The target is ribosome-binding factor A from Sulfurimonas sp.

Target sequence: MTEAQIKLKRTESVLLELVPKALGQMNDKRLHELDILEVKCSRGKSDAKVYINPHQLKEQEKRDYLKLLRKARPIVETFCLKDQGWYRCPTFTFEFDEQLEKSKNIDDLFSKIAKRNKDEEEA

Starting minibinder: GEEEEEEEEFSESLLRRIVRYAALQLKRLIREIKEENGKKMSPEEIKRKIARLKKEFRPALRELLKKHGGKYDQSDFLKEFERELQ

Predicted complex (target, then binder):
Amino acid sequence: MTEAQIKLKRTESVLLELVPKALGQMNDKRLHELDILEVKCSRGKSDAKVYINPHQLKEQEKRDYLKLLRKARPIVETFCLKDQGWYRCPTFTFEFDEQLEKSKNIDDLFSKIAKRNKDEEEA
Amino acid sequence: GEEEEEEEEFSESLLRRIVRYAALQLKRLIREIKEENGKKMSPEEIKRKIARLKKEFRPALRELLKKHGGKYDQSDFLKEFERELQ
Repeated sequence: MTEAQIKLKRTESVLLELVPKALGQMNDKRLHELDILEVKCSRGKSDAKVYINPHQLKEQEKRDYLKLLRKARPIVETFCLKDQGWYRCPTFTFEFDEQLEKSKNIDDLFSKIAKRNKDEEEA
Repeated sequence: GEEEEEEEEFSESLLRRIVRYAALQLKRLIREIKEENGKKMSPEEIKRKIARLKKEFRPALRELLKKHGGKYDQSDFLKEFERELQ
């Protein structure tokens, strides 16, 4: 692993912590529940792709969330800049994670654990 | 019965996203237990309920990594999961 790759992964790790924090501080509560799964920076750190859990949202709902995120983008970028003291922040592109969506067995597995735990409490 | 297990290998990137997804789901459930039951349950009951969730999530994730993680070291992903829970 090169020095440049190490620095890039470090930036990705920092952004993975900061992006959810920035979204969670916004007034629009819909942004608070978005799961940020990965931040992938381009070489040179000019762009960063933010992968979001689709949560079985319908296509129209995904489009609505992406509109909200595009409006929120400059606020998120400013938050990251201020937190890190960076001169420049990558430009964020928000995407729903379609690969995870196609792996529906994963969501079902953990949802069953959550349901079982709740049912035991009520019994 | 080995048909499903042998053919669905996931990329490293997808495996990392799954690990984070699982950690985020568990964190959400823990938060809900504390907020919805904090006044109705003792601290010890809350602690036990959280421990039970962790005991169920860890094996489920391990099994998924075994099934789909093929050539990748499962211990690295499990360490990442535990780190995400903190």

All structures and binding effects described here, however plausible, are computed predictions rather than measurements.

The first mutant carries E56H and F57Y in the binder's second helix. Glu56 lies against the target's Ile113 and pairs with its Arg116, while Phe57 rests on target Phe110 and Ile113. The variant is predicted to bind less well, so the starting design remains the parent sequence. Tyr57 keeps both contacts, but His56 only grazes the target. The lost salt bridge may be the cost, or a hydroxyl may sit poorly on this nonpolar patch.

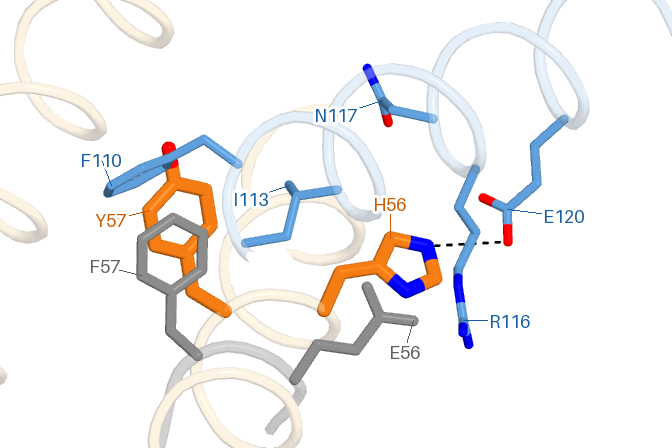
E56H and F57Y near target Phe110, Ile113 and Arg116, with old side chains gray, new ones orange and target residues blue. These views use one predicted model apiece and draw its polar contacts as dashes; the description keeps to bonds found in a majority of the models.

R52F, F57A and A60L alter the same helix, where Arg52 pairs with the target's Glu120, Phe57 covers Phe110 and Ile113, and Ala60 meets Leu109. Once they are made, the predicted interaction is undermined. Phe52 lies on target Arg116 and Glu120, and Leu60 reaches Leu109, Lys112 and Ile113, but Ala57 no longer reaches Phe110. The added packing apparently cannot repay the loss of a ring and a salt bridge.

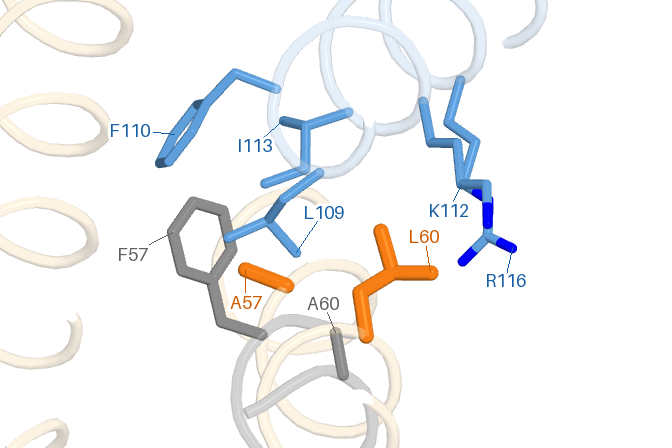
A60L and F57A beside target Leu109, Phe110, Lys112 and Ile113.

L14F and L64I replace a first-helix leucine touching the target's Gln99 and a second-helix leucine touching Ile106, Leu109 and Phe110. Modeling suggests that the binder gains a great deal of affinity, and this mutant becomes the parent sequence. Phe14 extends to target Leu100, Ile64 keeps all three partners, and binder Ala60 now also meets Phe110. Binder Arg16 no longer sits near the like-charged target Lys9. Fuller hydrophobic packing is a likely reason.

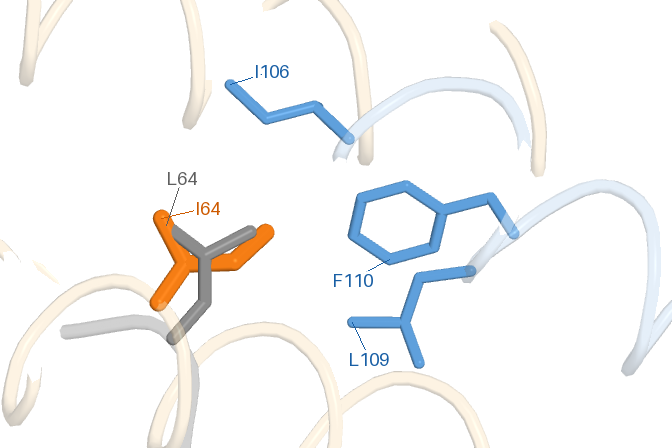
L64I among target Ile106, Leu109 and Phe110.

Next come R17H, E56L and F57V. Arg17, in the first helix, lies across the target's Leu37 and Tyr51 and forms salt bridges with Glu38 and Asp97, while Glu56 and Phe57 flank target Ile113. Introducing these mutations sharply lowers predicted affinity. The model cannot place the binder reliably, so the new contacts are unknown. Histidine is short and mostly neutral, making it an unlikely bridge between two acids, though the other mutations may contribute.

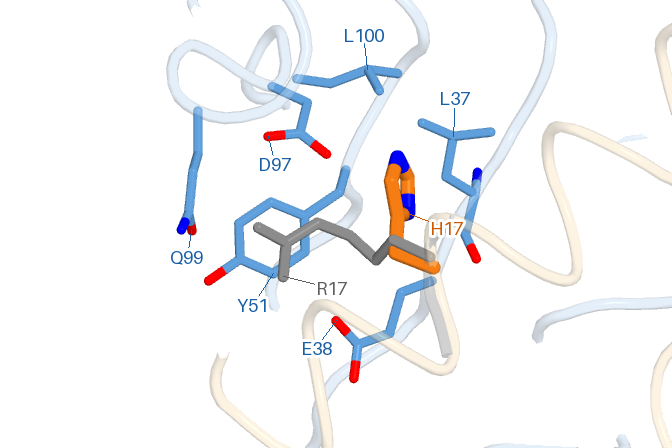
R17H overlaid on the parent's pose, near target Leu37, Glu38, Tyr51 and Asp97.

R17Y, I33A and E56R change the same arginine, an isoleucine that brushes the target's Asn117, and the glutamate paired with its Arg116. Predicted binding is severely impaired, with no dependable docking position. Tyrosine cannot supply the positive charge, and Arg56 would face another arginine, so either could be responsible.

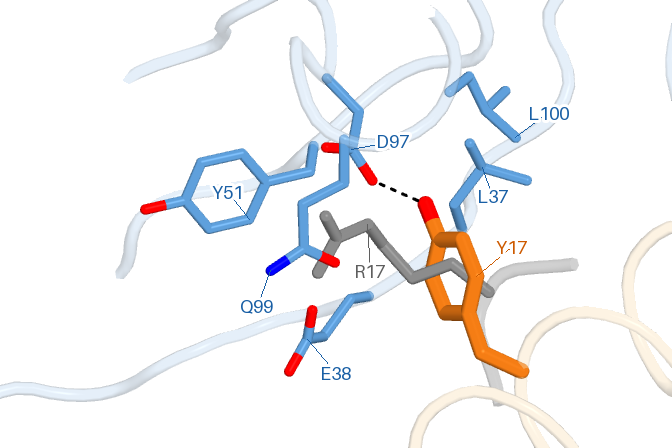
R17Y with target Leu37, Glu38, Tyr51 and Asp97.

Y21F and E36R both fall in the first helix. Tyr21 sits among the target's Asn53, Leu100, Ile106 and Phe110 and hydrogen-bonds to Asp107, whereas Glu36 has no stable partner. This variant is predicted to bind better, and it becomes the parent sequence. Phe21 keeps the ring's packing without the hydrogen bond, and Arg36 lies against target Lys118 and forms a salt bridge with Glu121. The hydroxyl seems dispensable, and the charge reversal plausibly suits the target's acidic C-terminal end.

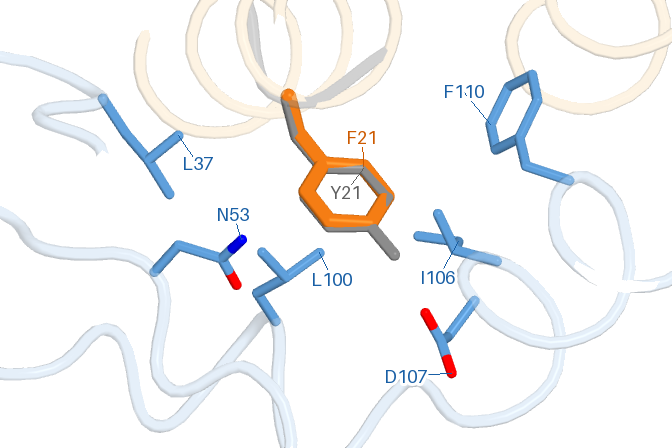
Y21F among target Asn53, Leu100, Ile106, Asp107 and Phe110.

A22N and N37L replace an alanine against the target's Phe110 and an asparagine hydrogen-bonded to its Glu121. With both made, the modeled interaction is weakened. Each new residue touches the same partner, but the hydrogen bond is gone and binder Arg36 loses its packing. Both look mismatched, with an amide against a nonpolar ring and a leucine against an acid.

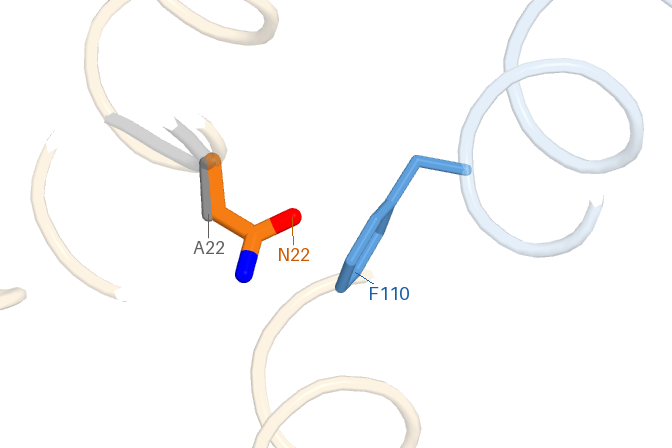
A22N next to target Phe110.

S13P and K49T remove a serine hydrogen-bonded to the target's Glu38 and a second-helix lysine that bonds to Asn117 and pairs with Glu121. Modeling suggests that the binder retains about the same affinity, and the parent sequence is unchanged. Pro13 only skims the target and Thr49 has no lasting contact. Compensation may come from binder Glu32, which now pairs with target Lys118, and from new packing by binder Leu29 and Ile33.

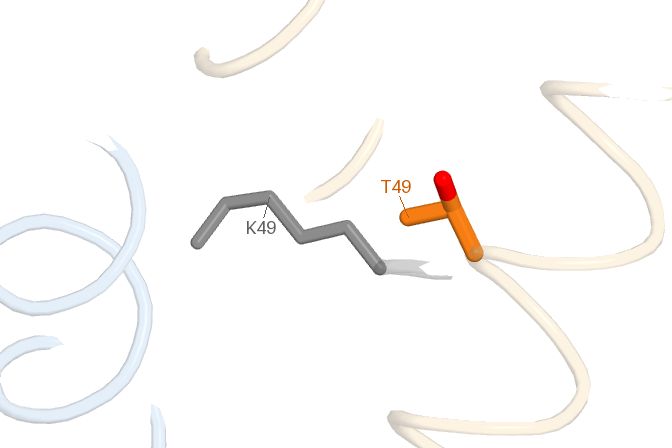
K49T with the old binder overlaid on the new pose and no target residue close enough to draw.

E8I and F10E lie in the binder's N-terminal loop, where both old residues brush the target's Gln99 and Phe10 also skirts Ser103 and Ile106. Introducing them keeps predicted affinity about level, and they are not carried forward. Ile8 has no stable partner and Glu10 just reaches target Lys40, so these positions seem peripheral.

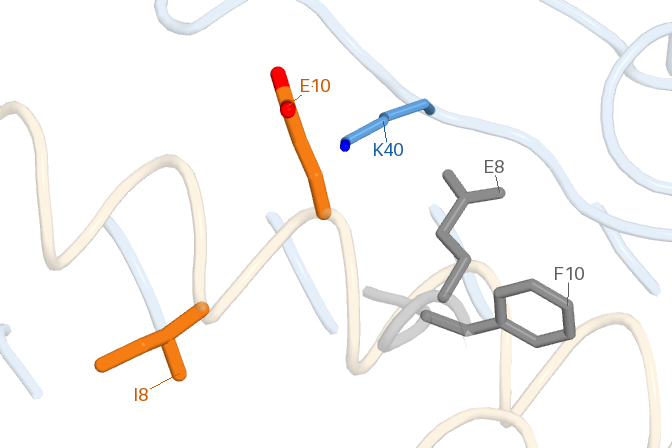
F10E and E8I near target Lys40, with the old binder overlaid on the new pose.

S13P returns with R17Q, changing two residues that bond to the target's Glu38; Arg17 also engages Asp97 and Gln99. Binding is predicted to be greatly impaired, and no reliable pose emerges. Since S13P was tolerated alongside K49T, suspicion falls on Gln17, which can hydrogen-bond but offers the two acids no charge.

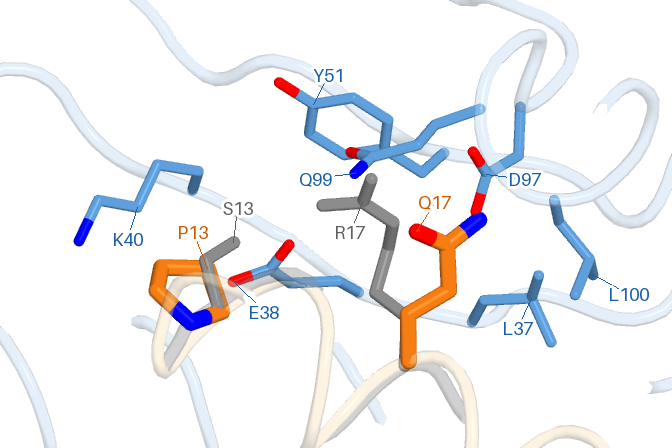
R17Q and S13P overlaid on the parent's pose, near target Glu38, Tyr51, Asp97 and Gln99.

F14L and E56I exchange the ring lying on the target's Gln99 and Leu100 and the glutamate paired with its Arg116. The variant is expected to bind far worse. Leu14 reaches only Gln99, and Ile56 packs on target Ile113 and Arg116 with no salt bridge. Binder Arg36 and Asn37 also lose contacts. Together with the earlier gain, this suggests that the ring at 14 matters, although neither mutant changes it alone.

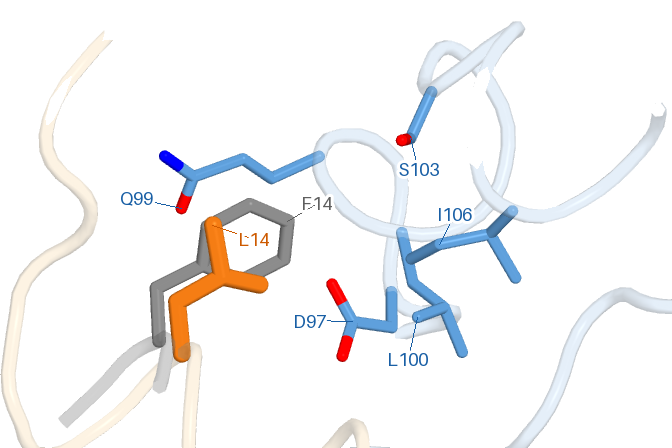
F14L beside target Gln99 and Leu100.

Another mutant combines E5P, K49F and K67Q. Glu5 and Lys67 have no regular partners, while Lys49 holds the target's Asn117 and Glu121. Once these are made, the predicted interaction is undermined. Phe49 only rests against Glu121, Pro5 stays clear and Gln67 grazes target Asn105. Because threonine was tolerated at 49, the lost charge is an incomplete explanation, and a bulky ring may disturb this polar region.

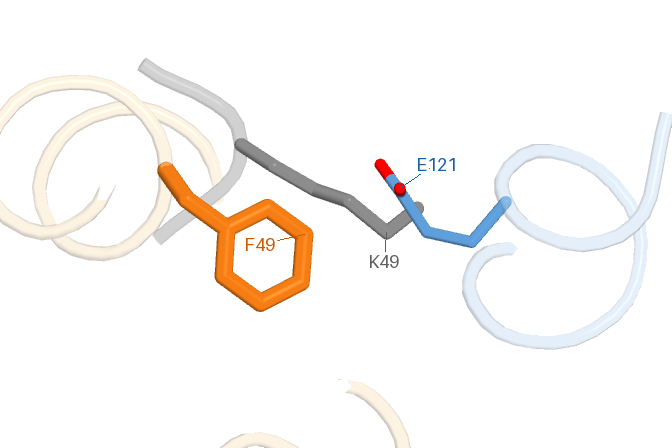
K49F near target Glu121, with the old binder overlaid on the new pose.

Q25K, L29T and R52K change a glutamine loosely adjoining the target's Asp35, Asn53 and Asp107, a leucine on Ala114, and the arginine paired with Glu120. Modeling suggests that the binder gains affinity, and all three enter the parent sequence. Lys25 forms a salt bridge with target Asp107, hydrogen-bonds to Ser111 and lies along Phe110. Thr29 makes only light contact and Lys52 preserves its salt bridge, leaving Lys25 the likeliest contributor.

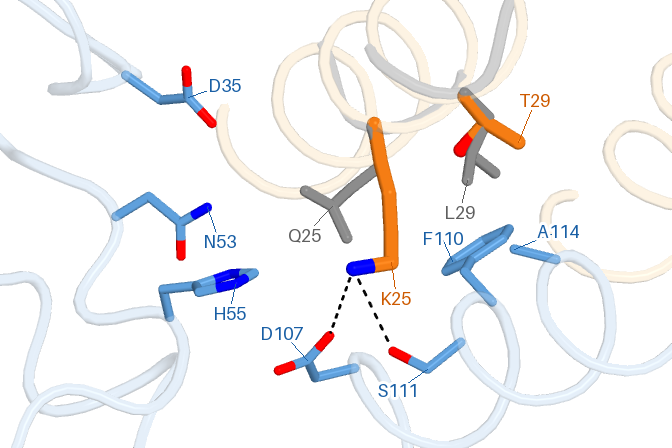
Q25K and L29T near target Asp107, Phe110, Ser111 and Ala114.

In I33M, K49F and G70A, the isoleucine skims the target's Asn117, the lysine binds Asn117 and Glu121, and the loop glycine has no stable partner. Introducing the three lowers predicted affinity. Met33 and Ala70 make no lasting contact, and Phe49 touches both of the lysine's partners without its polar bonds. The ring again appears a poor match.

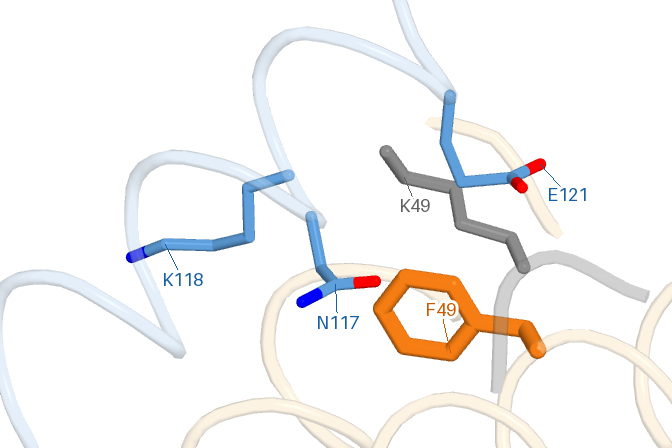
K49F beside target Asn117, Lys118 and Glu121.

R17M and N37H replace the arginine between the target's Glu38 and Asp97 and the asparagine bonded to its Glu121. Computed binding is heavily impaired, and the binder's placement becomes uncertain. Methionine is long and flexible like arginine but uncharged, so as with the other replacements at 17, the missing salt bridges are the probable cause.

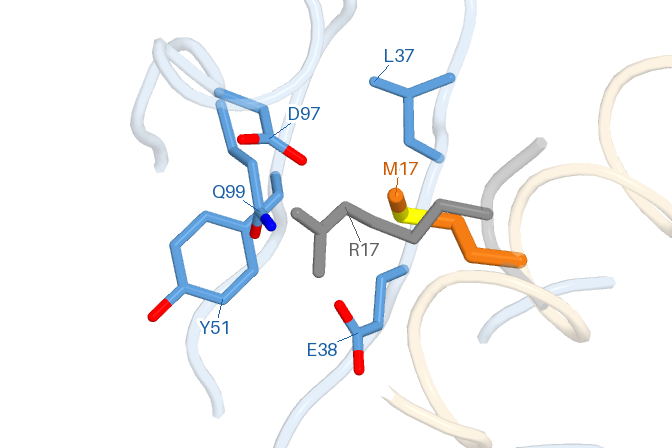
R17M with target Leu37, Glu38, Tyr51 and Asp97.

F21L and R36W alter the ring set among the target's Asn53, Leu100, Ile106 and Asp107, and the arginine paired with its Glu121. This variant is predicted to bind less well. Leu21 picks up target Leu37 but loses Ile106, while Trp36 touches Glu121 without pairing with it. Poorer filling at 21 or the lost charge could explain the decline.

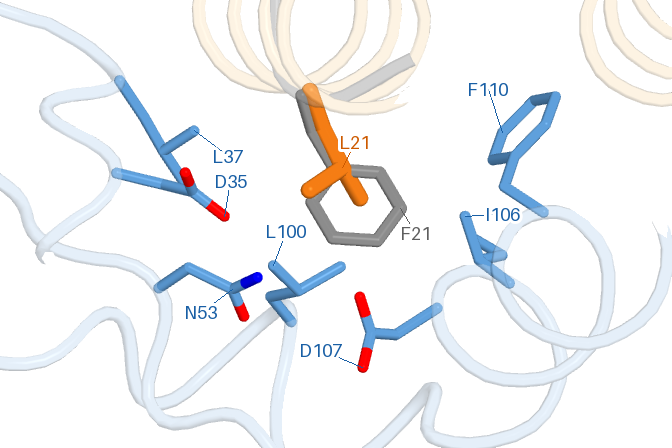
F21L among target Leu37, Asn53, Leu100, Ile106 and Asp107.

R28A and L61F act on an arginine that pairs with the target's Asp35 and bonds to the Glu33 backbone, and on a leucine against Phe110. After these mutations, the modeled interaction is weaker. Ala28 falls short of the target, Phe61 hardly meets Phe110, and binder Arg36 loses its salt bridge. The lost polar anchors likely matter, and the larger residue at 61 adds no packing.

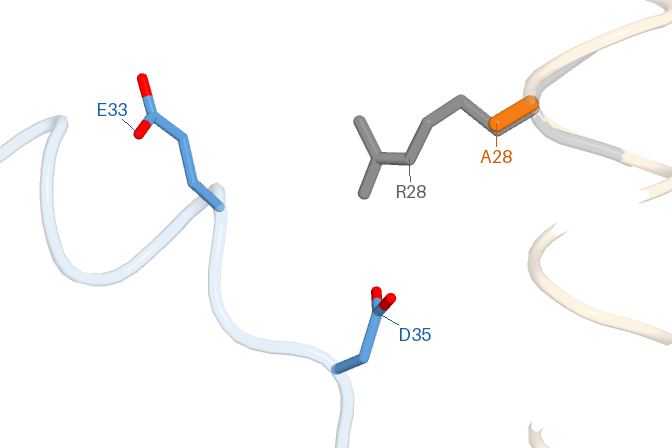
R28A near target Glu33 and Asp35.

E8Q and I33M change a loop glutamate without a stable partner and the isoleucine at the edge of the target's Asn117. Modeling suggests that the binder roughly retains its affinity, and the parent sequence stays. Gln8 remains unengaged and Met33 brushes target Glu121. This tolerance points to K49F as the more likely liability in the earlier mutant containing I33M.

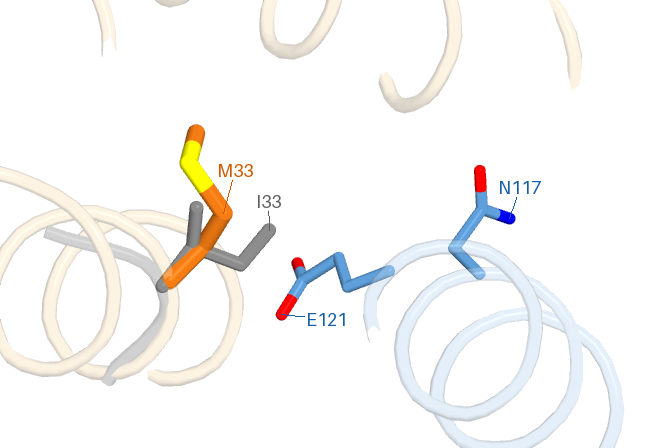
I33M beside target Asn117 and Glu121.

K52I and E56N replace the lysine paired with the target's Glu120 and the glutamate lying on its Ile113. Introducing them lowers predicted affinity. Ile52 only grazes target Asn117, and Asn56 hydrogen-bonds to that residue but leaves Ile113. One new hydrogen bond seemingly does not offset the lost salt bridge and packing.

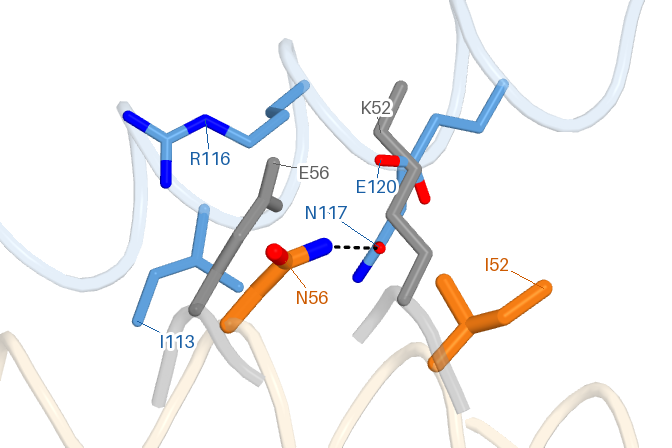
E56N and K52I near target Ile113, Arg116, Asn117 and Glu120.

The best design carries L14F, Y21F, Q25K, L29T, E36R, R52K and L64I. It has a confidently modeled interface and is predicted to bind far better than the starting minibinder.

Final sequence: GEEEEEEEEFSESFLRRIVRFAALKLKRTIREIKERNGKKMSPEEIKRKIAKLKKEFRPALREILKKHGGKYDQSDFLKEFERELQ

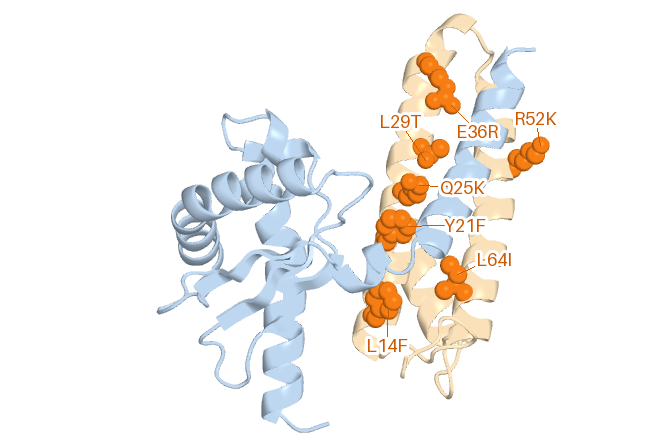
The final complex, with the target pale blue, the binder pale orange and side chains that differ from the start as orange spheres.

Against this target, the predictions favor a hydrophobic center bordered by positive charges. Binder Phe14 and Phe21 cover the target's Leu100, while Ile18, Ala22, Phe57, Ala60, Leu61 and Ile64 spread over its Ile106, Leu109, Phe110 and Ile113. Aromatic rings are preferred at 14, 21 and 57, a small nonpolar residue at 22, and aliphatic side chains at 61 and 64.

The clearest preference is for binder Arg17, between target Glu38 and Asp97, since every mutant lacking it loses a reliable pose. The models also favor Lys25 facing target Asp107, Arg28 facing Asp35, Arg36 and Asn37 facing Glu121, lysine or arginine at 52 facing Glu120, and Glu56 beside Ile113. Binder positions 8, 10, 13 and 33 appear more forgiving. The predictions argue against shrinking the central rings, placing a ring at 49, or trading salt bridges for hydrophobic bulk, though each of these preferences is inferred from mutations made in combination.